User: The target is a bacterial Fido domain-containing protein. Its site spans several helices and the neighbouring strands and loops.

Target sequence: MNWRSVDIELAITIHRVIIKRAGTKAGIRDFALLHSALERPKATYSGRDLYPTIFTKAAGLMQSLCLNHPFTDGNKRTAWAVTHKFLWDNGYHLKSSRMEAADFMVFVDNQKPDIKEISSWLKSHSTNFLKRGATSY

Starting binder: FREELRRIYRRNRGKDRFKSPEGRRLLRRTYRLAERMLERGGDFDDFVEAFYRNIDITTEEFVNLQDFFYDLQELFEEVQRQ

In silico complex, binder last:
Amino acid sequence: MNWRSVDIELAITIHRVIIKRAGTKAGIRDFALLHSALERPKATYSGRDLYPTIFTKAAGLMQSLCLNHPFTDGNKRTAWAVTHKFLWDNGYHLKSSRMEAADFMVFVDNQKPDIKEISSWLKSHSTNFLKRGATSY
Amino acid sequence: FREELRRIYRRNRGKDRFKSPEGRRLLRRTYRLAERMLERGGDFDDFVEAFYRNIDITTEEFVNLQDFFYDLQELFEEVQRQ
Repeated sequence: MNWRSVDIELAITIHRVIIKRAGTKAGIRDFALLHSALERPKATYSGRDLYPTIFTKAAGLMQSLCLNHPFTDGNKRTAWAVTHKFLWDNGYHLKSSRMEAADFMVFVDNQKPDIKEISSWLKSHSTNFLKRGATSY
Repeated sequence: FREELRRIYRRNRGKDRFKSPEGRRLLRRTYRLAERMLERGGDFDDFVEAFYRNIDITTEEFVNLQDFFYDLQELFEEVQRQ
């Protein structure tokens, strides 16, 4: 299935915008952990995707960015924004209130839910804005 | 809804991230699309689909628009309750 990834340049761009608005210092604490988080959605075993749906890919991305702490600051906010962009690029709008978004990221950071739980939450809070079977994707 | 939409637009227009000519144009296009969708009785999901189909944005613009989208979502939901 064709899908679009968030590469390291996109993730760094998102991080810089997030941190600029917060007025704190932008920075990558660990490049290897950042790269690992961004590559996770591509993981395969025996030719099969370990994260076979857009929502399990998004969940793996979010979990790793949040818990790997690849940035010096703003890891939760950056993880949310990167996941939102990933879903957007793949035809889904992640919809919540500001409070729901913040509460979920605190929940992920504190309670460390598994991929199934994160993906279910993301799926239930997403709308597929490509509702027609159009090829103009 | 027009008065409230205009207030949301003016609040976001004053933010640094929208003061460039490109930022102002993007905000105006977004505002006009929201206005048109509200006039037609469309919901926020209808607005997002129309936005995706008609307005190309950079990654930075995507991030910068999210607060405006939150404000618009609240307005669309309020209008539906009325």

How does the binder sit?

Model: Its third and fourth helices make most of the contacts. Every structure here, and every gain, loss or tie in binding, is a computational estimate rather than a measurement.

User: Binder Phe51, in helix 3, rests on target Trp88. In helix 4, Tyr70 meets target Ser97 and Arg98, while Glu74 has no steady partner. Would F51I, Y70A and E74V disrupt binding?

Model: Yes, severely, in the prediction. No reliable pose emerges. Losing two aromatic contacts may explain it, though the mutations can't be separated.

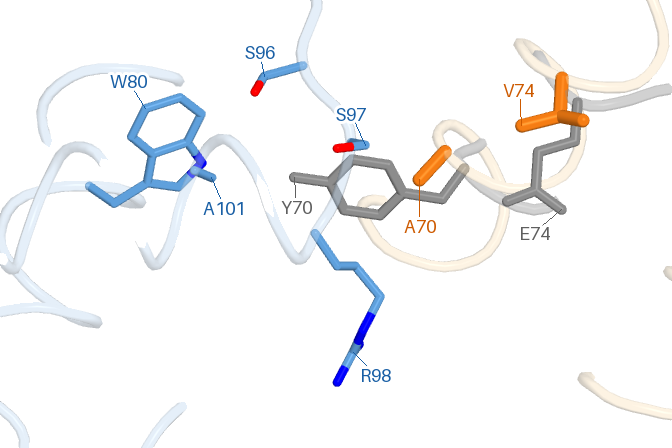
Y70A and E74V near target Ser97 and Arg98, with old side chains gray, new ones orange and target residues blue. Here and below, any dashes link polar atoms that lie close in one sampled model; a bond that most other predictions lack is treated as absent in the text.

User: Binder Asp45 forms a salt bridge with target Lys95, Glu49 touches Phe129, and Gln66 grazes His84. Should I worry about D45R, E49Q and Q66L?

Model: Yes, binding is predicted to worsen. Arg45 and Gln49 hydrogen-bond to the target backbone and Leu66 packs against His84, but replacing Lys95's acidic partner with a positive charge probably costs more.

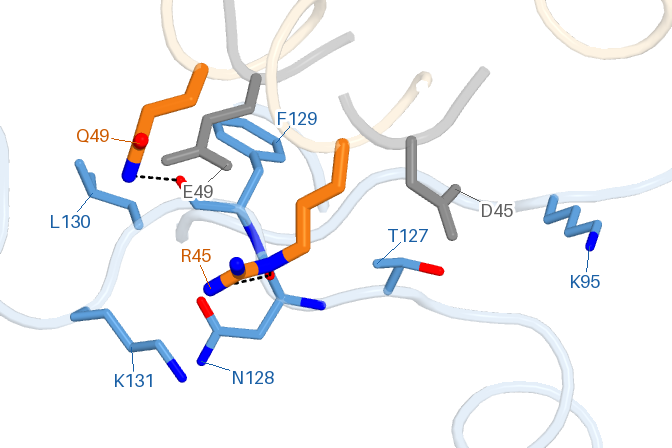
D45R and E49Q near target Lys95, Asn128 and Phe129.

User: Binder Tyr52 lies against target Trp88, Phe129 and Leu130. With Y52R and Q66L, is binding stronger or weaker?

Model: Stronger, as predicted, so this becomes the current lead. Arg52 keeps the Trp88 and Phe129 contacts and hydrogen-bonds to Trp88's backbone, despite the target's positive Arg4 nearby. Leu66 meets His84, and binder Tyr70 gains a hydrogen bond to Trp80. Any of these could help.

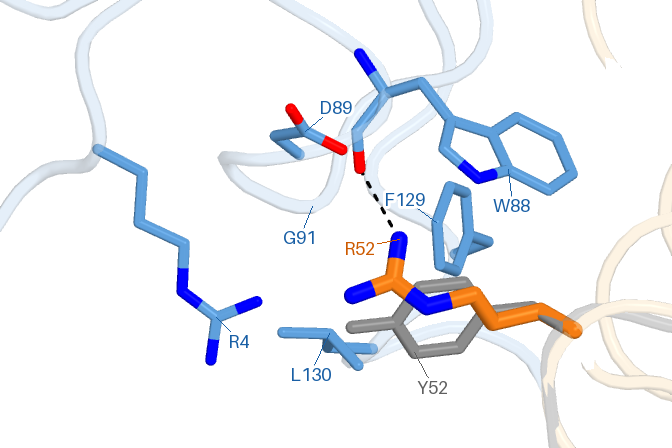
Y52R near target Arg4, Trp88 and Phe129.

User: Binder Arg17, in a loop, sits against the like-charged target Arg21; Lys19 and Met37 have no steady partners. R17P, K19R and M37L would impair recognition. True?

Model: Not true; predicted recognition stays steady. None of the new residues engages the target, so relief from repulsion may offset the lost contact. The current lead stays.

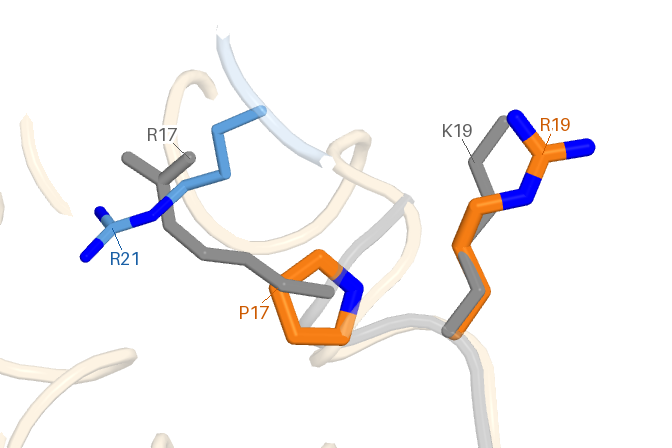
R17P and K19R near target Arg21.

User: Binder Arg17 still faces target Arg21, loop residue Asp43 pairs with Arg132, and Leu66 touches His84. With R17E, D43T and L66M, would the complex be more or less stable?

Model: More stable, by prediction, and this becomes the current lead. Glu17 turns repulsion into a salt bridge, and flexible Met66 reaches Ala81 as well as His84. Thr43 only brushes Arg132, which now pairs with binder Glu49. Better charge matching and packing plausibly both contribute.

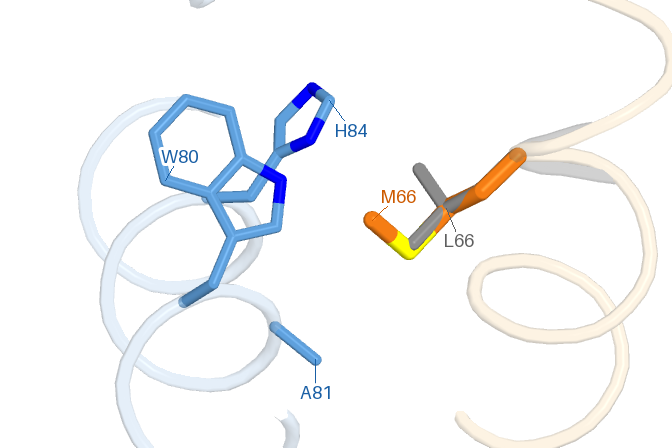
L66M near target Trp80, Ala81 and His84.

User: Binder Arg52 bonds to target Trp88's backbone, Arg53 skims Tyr137, and Phe62 nestles against His84, Lys85 and Trp88. Would R52M, R53Q and F62V disrupt binding?

Model: Yes, predicted binding falls sharply, with no trustworthy pose. Methionine can't make that hydrogen bond, and valine probably underfills the ring's space.

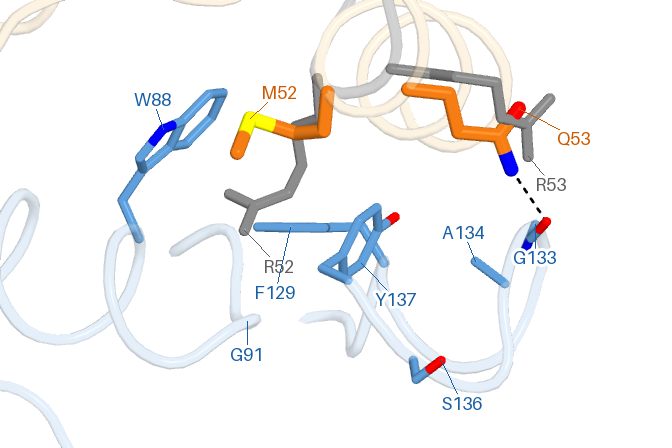
R52M and R53Q near target Trp88, Phe129 and Tyr137.

User: Binder Val48 touches target Trp88, His93 and Phe129, and Tyr70 hydrogen-bonds to Trp80. I'm worried V48A and Y70F might wreck binding. Should I be?

Model: Yes, binding is expected to weaken. Ala48 retains only His93. Phe70 packs more widely but lacks the hydroxyl that bonds to Trp80. Either loss could be responsible.

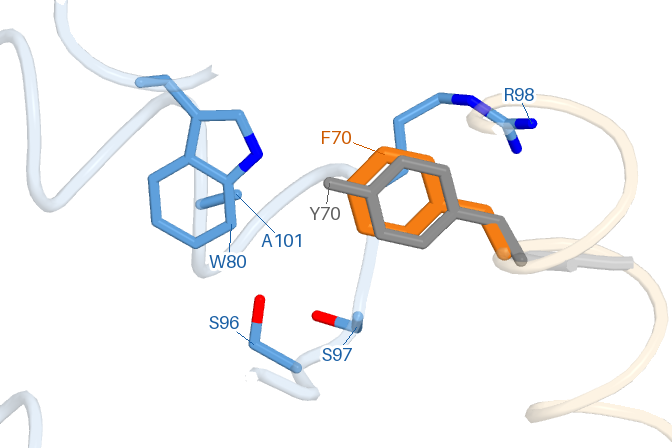
Y70F near target Trp80, Ser97 and Arg98.

User: R52M and Y70H replace the binder's hydrogen-bonding partners for target Trp88 and Trp80. Stronger or weaker?

Model: Much weaker, in the prediction. Met52 preserves the packing and His70 bonds to Ser96's backbone, but both original hydrogen bonds vanish, suggesting these contacts are poor substitutes.

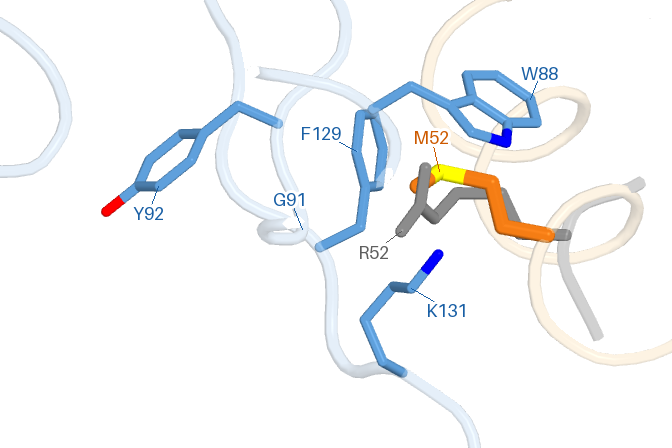
R52M near target Trp88, Gly91 and Phe129.

User: Binder Glu49 pairs with target Arg132, Asp67 pairs with Arg21 and Arg98, and Val63 covers Ile14, Val17 and Ile18. E49K, V63A and D67K would impair recognition. True?

Model: True, predicted recognition suffers badly. The lysines forfeit those salt bridges, Lys67 sits beside positive Arg98, and Ala63 reaches only Val17. Charge mismatch and thinner packing likely add up.

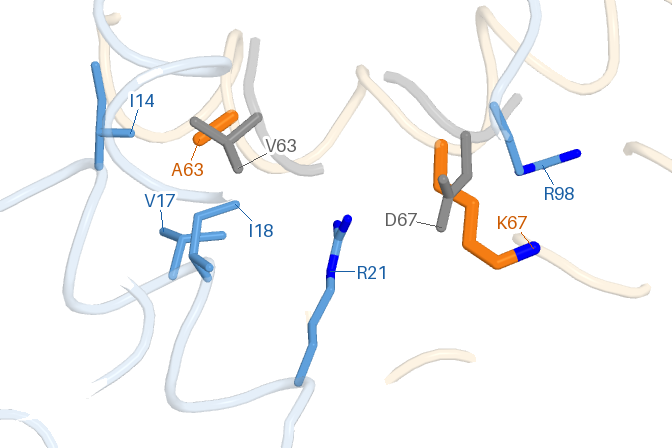
V63A and D67K near target Val17, Arg21 and Arg98.

User: Binder Glu17 pairs with target Arg21, Met66 contacts Ala81 and His84, and Gln73 leans on Lys95. Would E17P, M66A and Q73E make the complex more or less stable?

Model: Far less stable, as modelled. Pro17 and Ala66 lose touch with the target, and Glu73 meets Lys95 without a salt bridge. Proline was tolerated earlier, but here it removes a favorable charge pair, probably compounding the gap at 66.

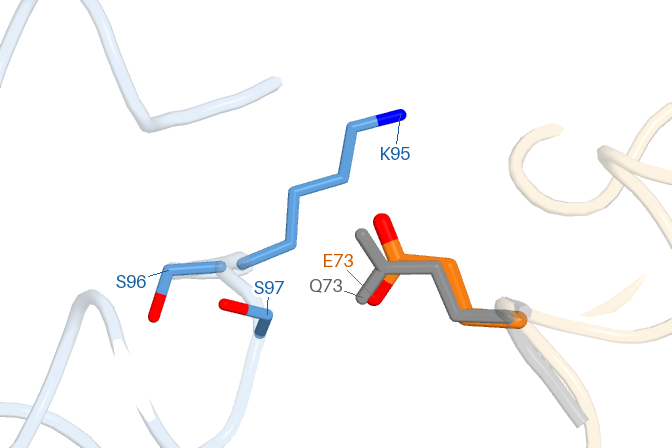
Q73E near target Lys95, Ser96 and Ser97.

User: Binder Glu17 bridges to target Arg21, while Tyr70 lies along Ser97 and Arg98. Would E17Q and Y70R disrupt binding?

Model: Yes, predicted binding declines. Neutral Gln17 hardly reaches Arg21. Arg70 bonds to Ser96's backbone instead of Trp80 and brings positive charge beside Arg98, which loses its salt bridge to binder Asp67. Poorer charge matching is a likely cause.

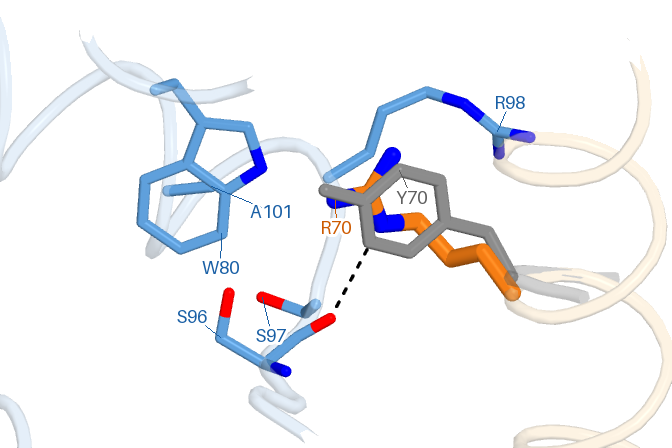
Y70R near target Trp80, Ser96 and Arg98.

User: Binder Val63 sits on target Ile14, Val17 and Ile18, and Phe69 grazes His93. Should V63R and F69M worry me?

Model: Yes, binding is predicted to be far worse, and no dependable pose appears. A long, charged arginine probably fits that hydrophobic patch badly.

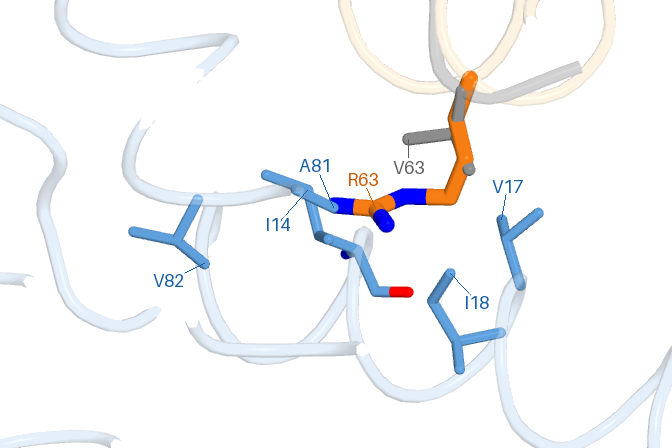
V63R, overlaid on the earlier design's pose, near target Ile14, Val17 and Ile18.

User: Binder Tyr70 bonds to target Trp80, and Gln73 rests on Lys95. With Y70H and Q73S, stronger or weaker?

Model: Much weaker, by prediction. His70 keeps the Ser97 and Arg98 contacts but again trades Trp80 for Ser96's backbone, while short Ser73 scarcely reaches Lys95. Both losses may matter.

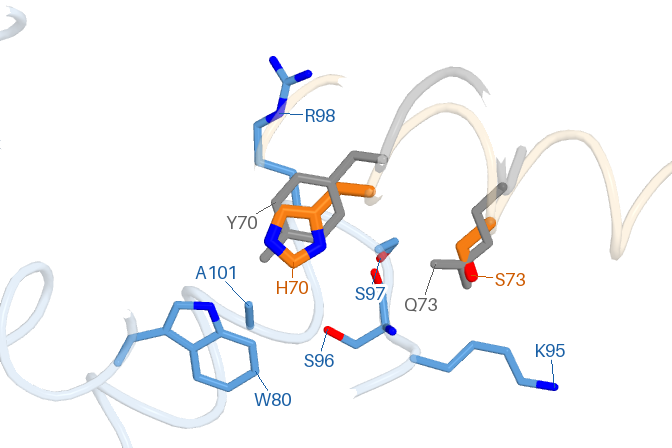
Y70H and Q73S near target Trp80, Lys95 and Ser96.

User: Binder Glu17 pairs with target Arg21, Phe51 touches Trp88, and Thr59 meets Ile14 and Lys85. E17D, F51E and T59F would impair recognition. True?

Model: True, the predicted loss is large. Asp17 keeps the salt bridge, so suspicion falls on Glu51, which leaves Trp88, and bulky Phe59, which swaps Ile14 for Leu10.

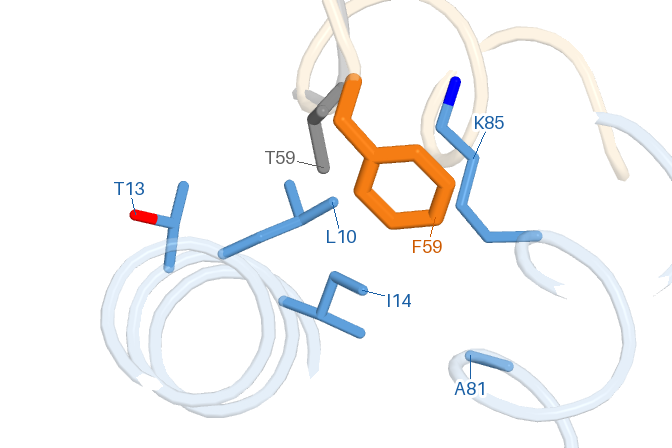
T59F near target Leu10, Ile14 and Lys85.

User: Binder Asp46 pairs with target Arg132, Val48 sits among Trp88, His93 and Phe129, and Arg53 brushes Tyr137. With D46W, V48Y and R53F, is the complex more or less stable?

Model: Much less stable, as computed. Tyr48 adds a hydrogen bond to His84 and Phe53 reaches Phe129 and Leu130, but Trp46 finds no partner. The lost salt bridge or crowding may outweigh the gains.

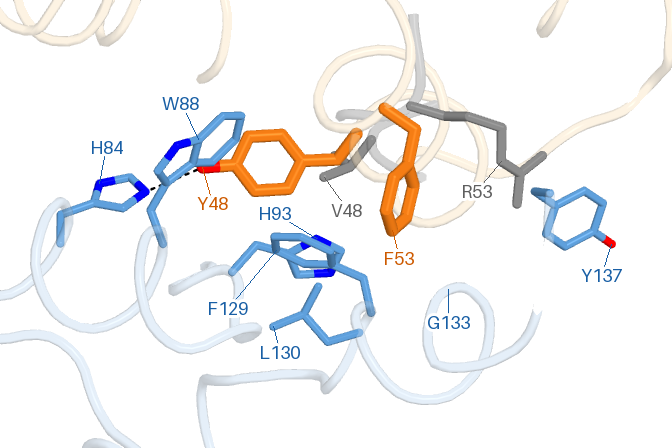
V48Y and R53F near target His84, Trp88 and Phe129.

User: Binder Arg52 bonds to target Trp88 and touches Gly91, while Phe69 skims His93. Would R52M and F69W disrupt binding?

Model: Yes, heavily, in the prediction. Trp69 reaches Trp88, but Met52 loses the hydrogen bond and Gly91. The repeated setbacks with Met52 suggest arginine matters, though the mutation never appears alone.

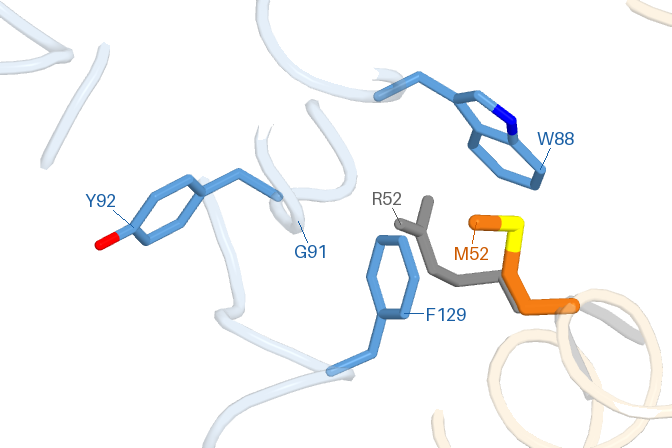
R52M near target Trp88, Gly91 and Phe129.

User: R52T replaces that same binder arginine, and E60D shortens a side chain touching target Val17. Should I be worried?

Model: Yes, binding is predicted to worsen. Asp60 keeps Val17 and Thr52 keeps Trp88 and Phe129, so the missing backbone bond and Gly91 contact are the likelier causes.

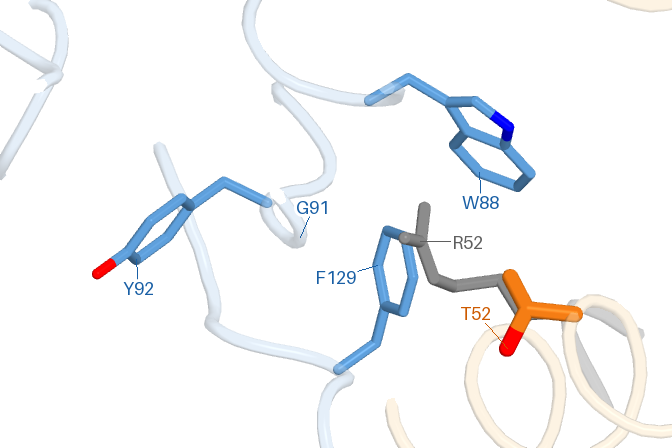
R52T near target Trp88, Gly91 and Phe129.

User: Binder Phe44 touches target His93 and Lys95; Glu49 touches Phe129 and pairs with Arg132. With F44L and E49L, stronger or weaker?

Model: Neither; predicted binding is about equal, and the current lead stays. Leu44 keeps Lys95, and Leu49 packs against Phe129 and Arg132, perhaps making up for the salt bridge.

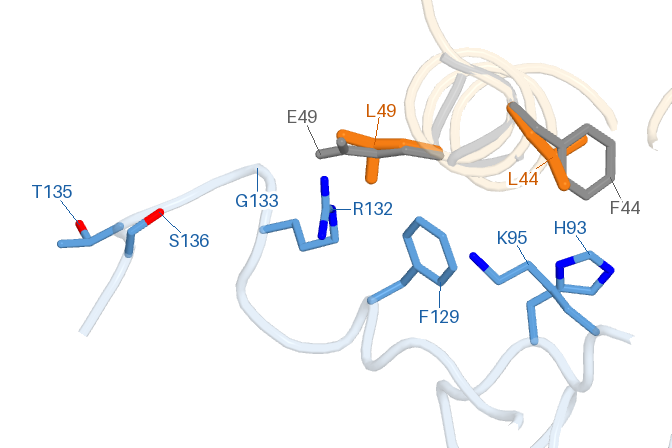
F44L and E49L near target His93, Lys95, Phe129 and Arg132.

User: Which design comes out best?

Model: The one carrying R17E, D43T, Y52R and Q66M, the last by way of leucine. It is predicted to bind better than the start, with a confidently modelled interface.

Final binder: FREELRRIYRRNRGKDEFKSPEGRRLLRRTYRLAERMLERGGTFDDFVEAFRRNIDITTEEFVNLMDFFYDLQELFEEVQRQ

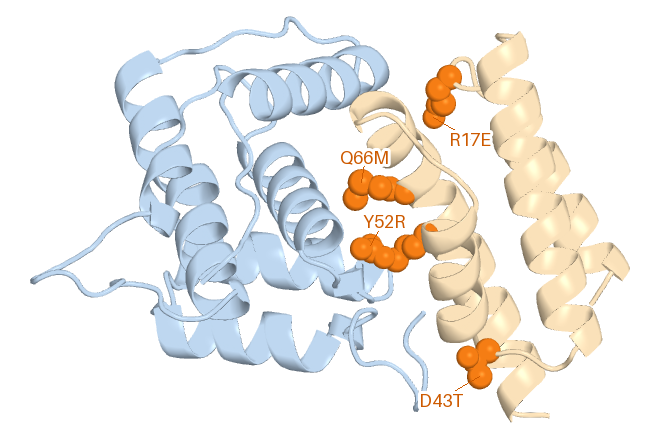
The final complex, target pale blue and binder pale orange, with side chains that differ from the start as orange spheres.

User: What does this target want from a binder?

Model: The mutations come in groups, so individual roles are inferred. The predictions favor a hydrophobic core: binder Val48, Phe51 and Phe62 around target Trp88, Val63 on Ile14, Val17 and Ile18, and Met66 against Ala81 and His84.

Around that core they favor acids facing the target's positive residues: binder Glu17 and Asp67 at Arg21, Asp67 also at Arg98, Asp45 at Lys95, and Asp46 at Arg132. They also favor binder Arg52 and Tyr70, which hydrogen-bond to target Trp88's backbone and to Trp80. Binder positions 44 and 49 appear to tolerate leucine.

The predictions argue against shrinking core residues or making them charged, adding bulky rings at binder positions 48 or 59, and placing positive charges opposite target Arg21, Lys95 or Arg98.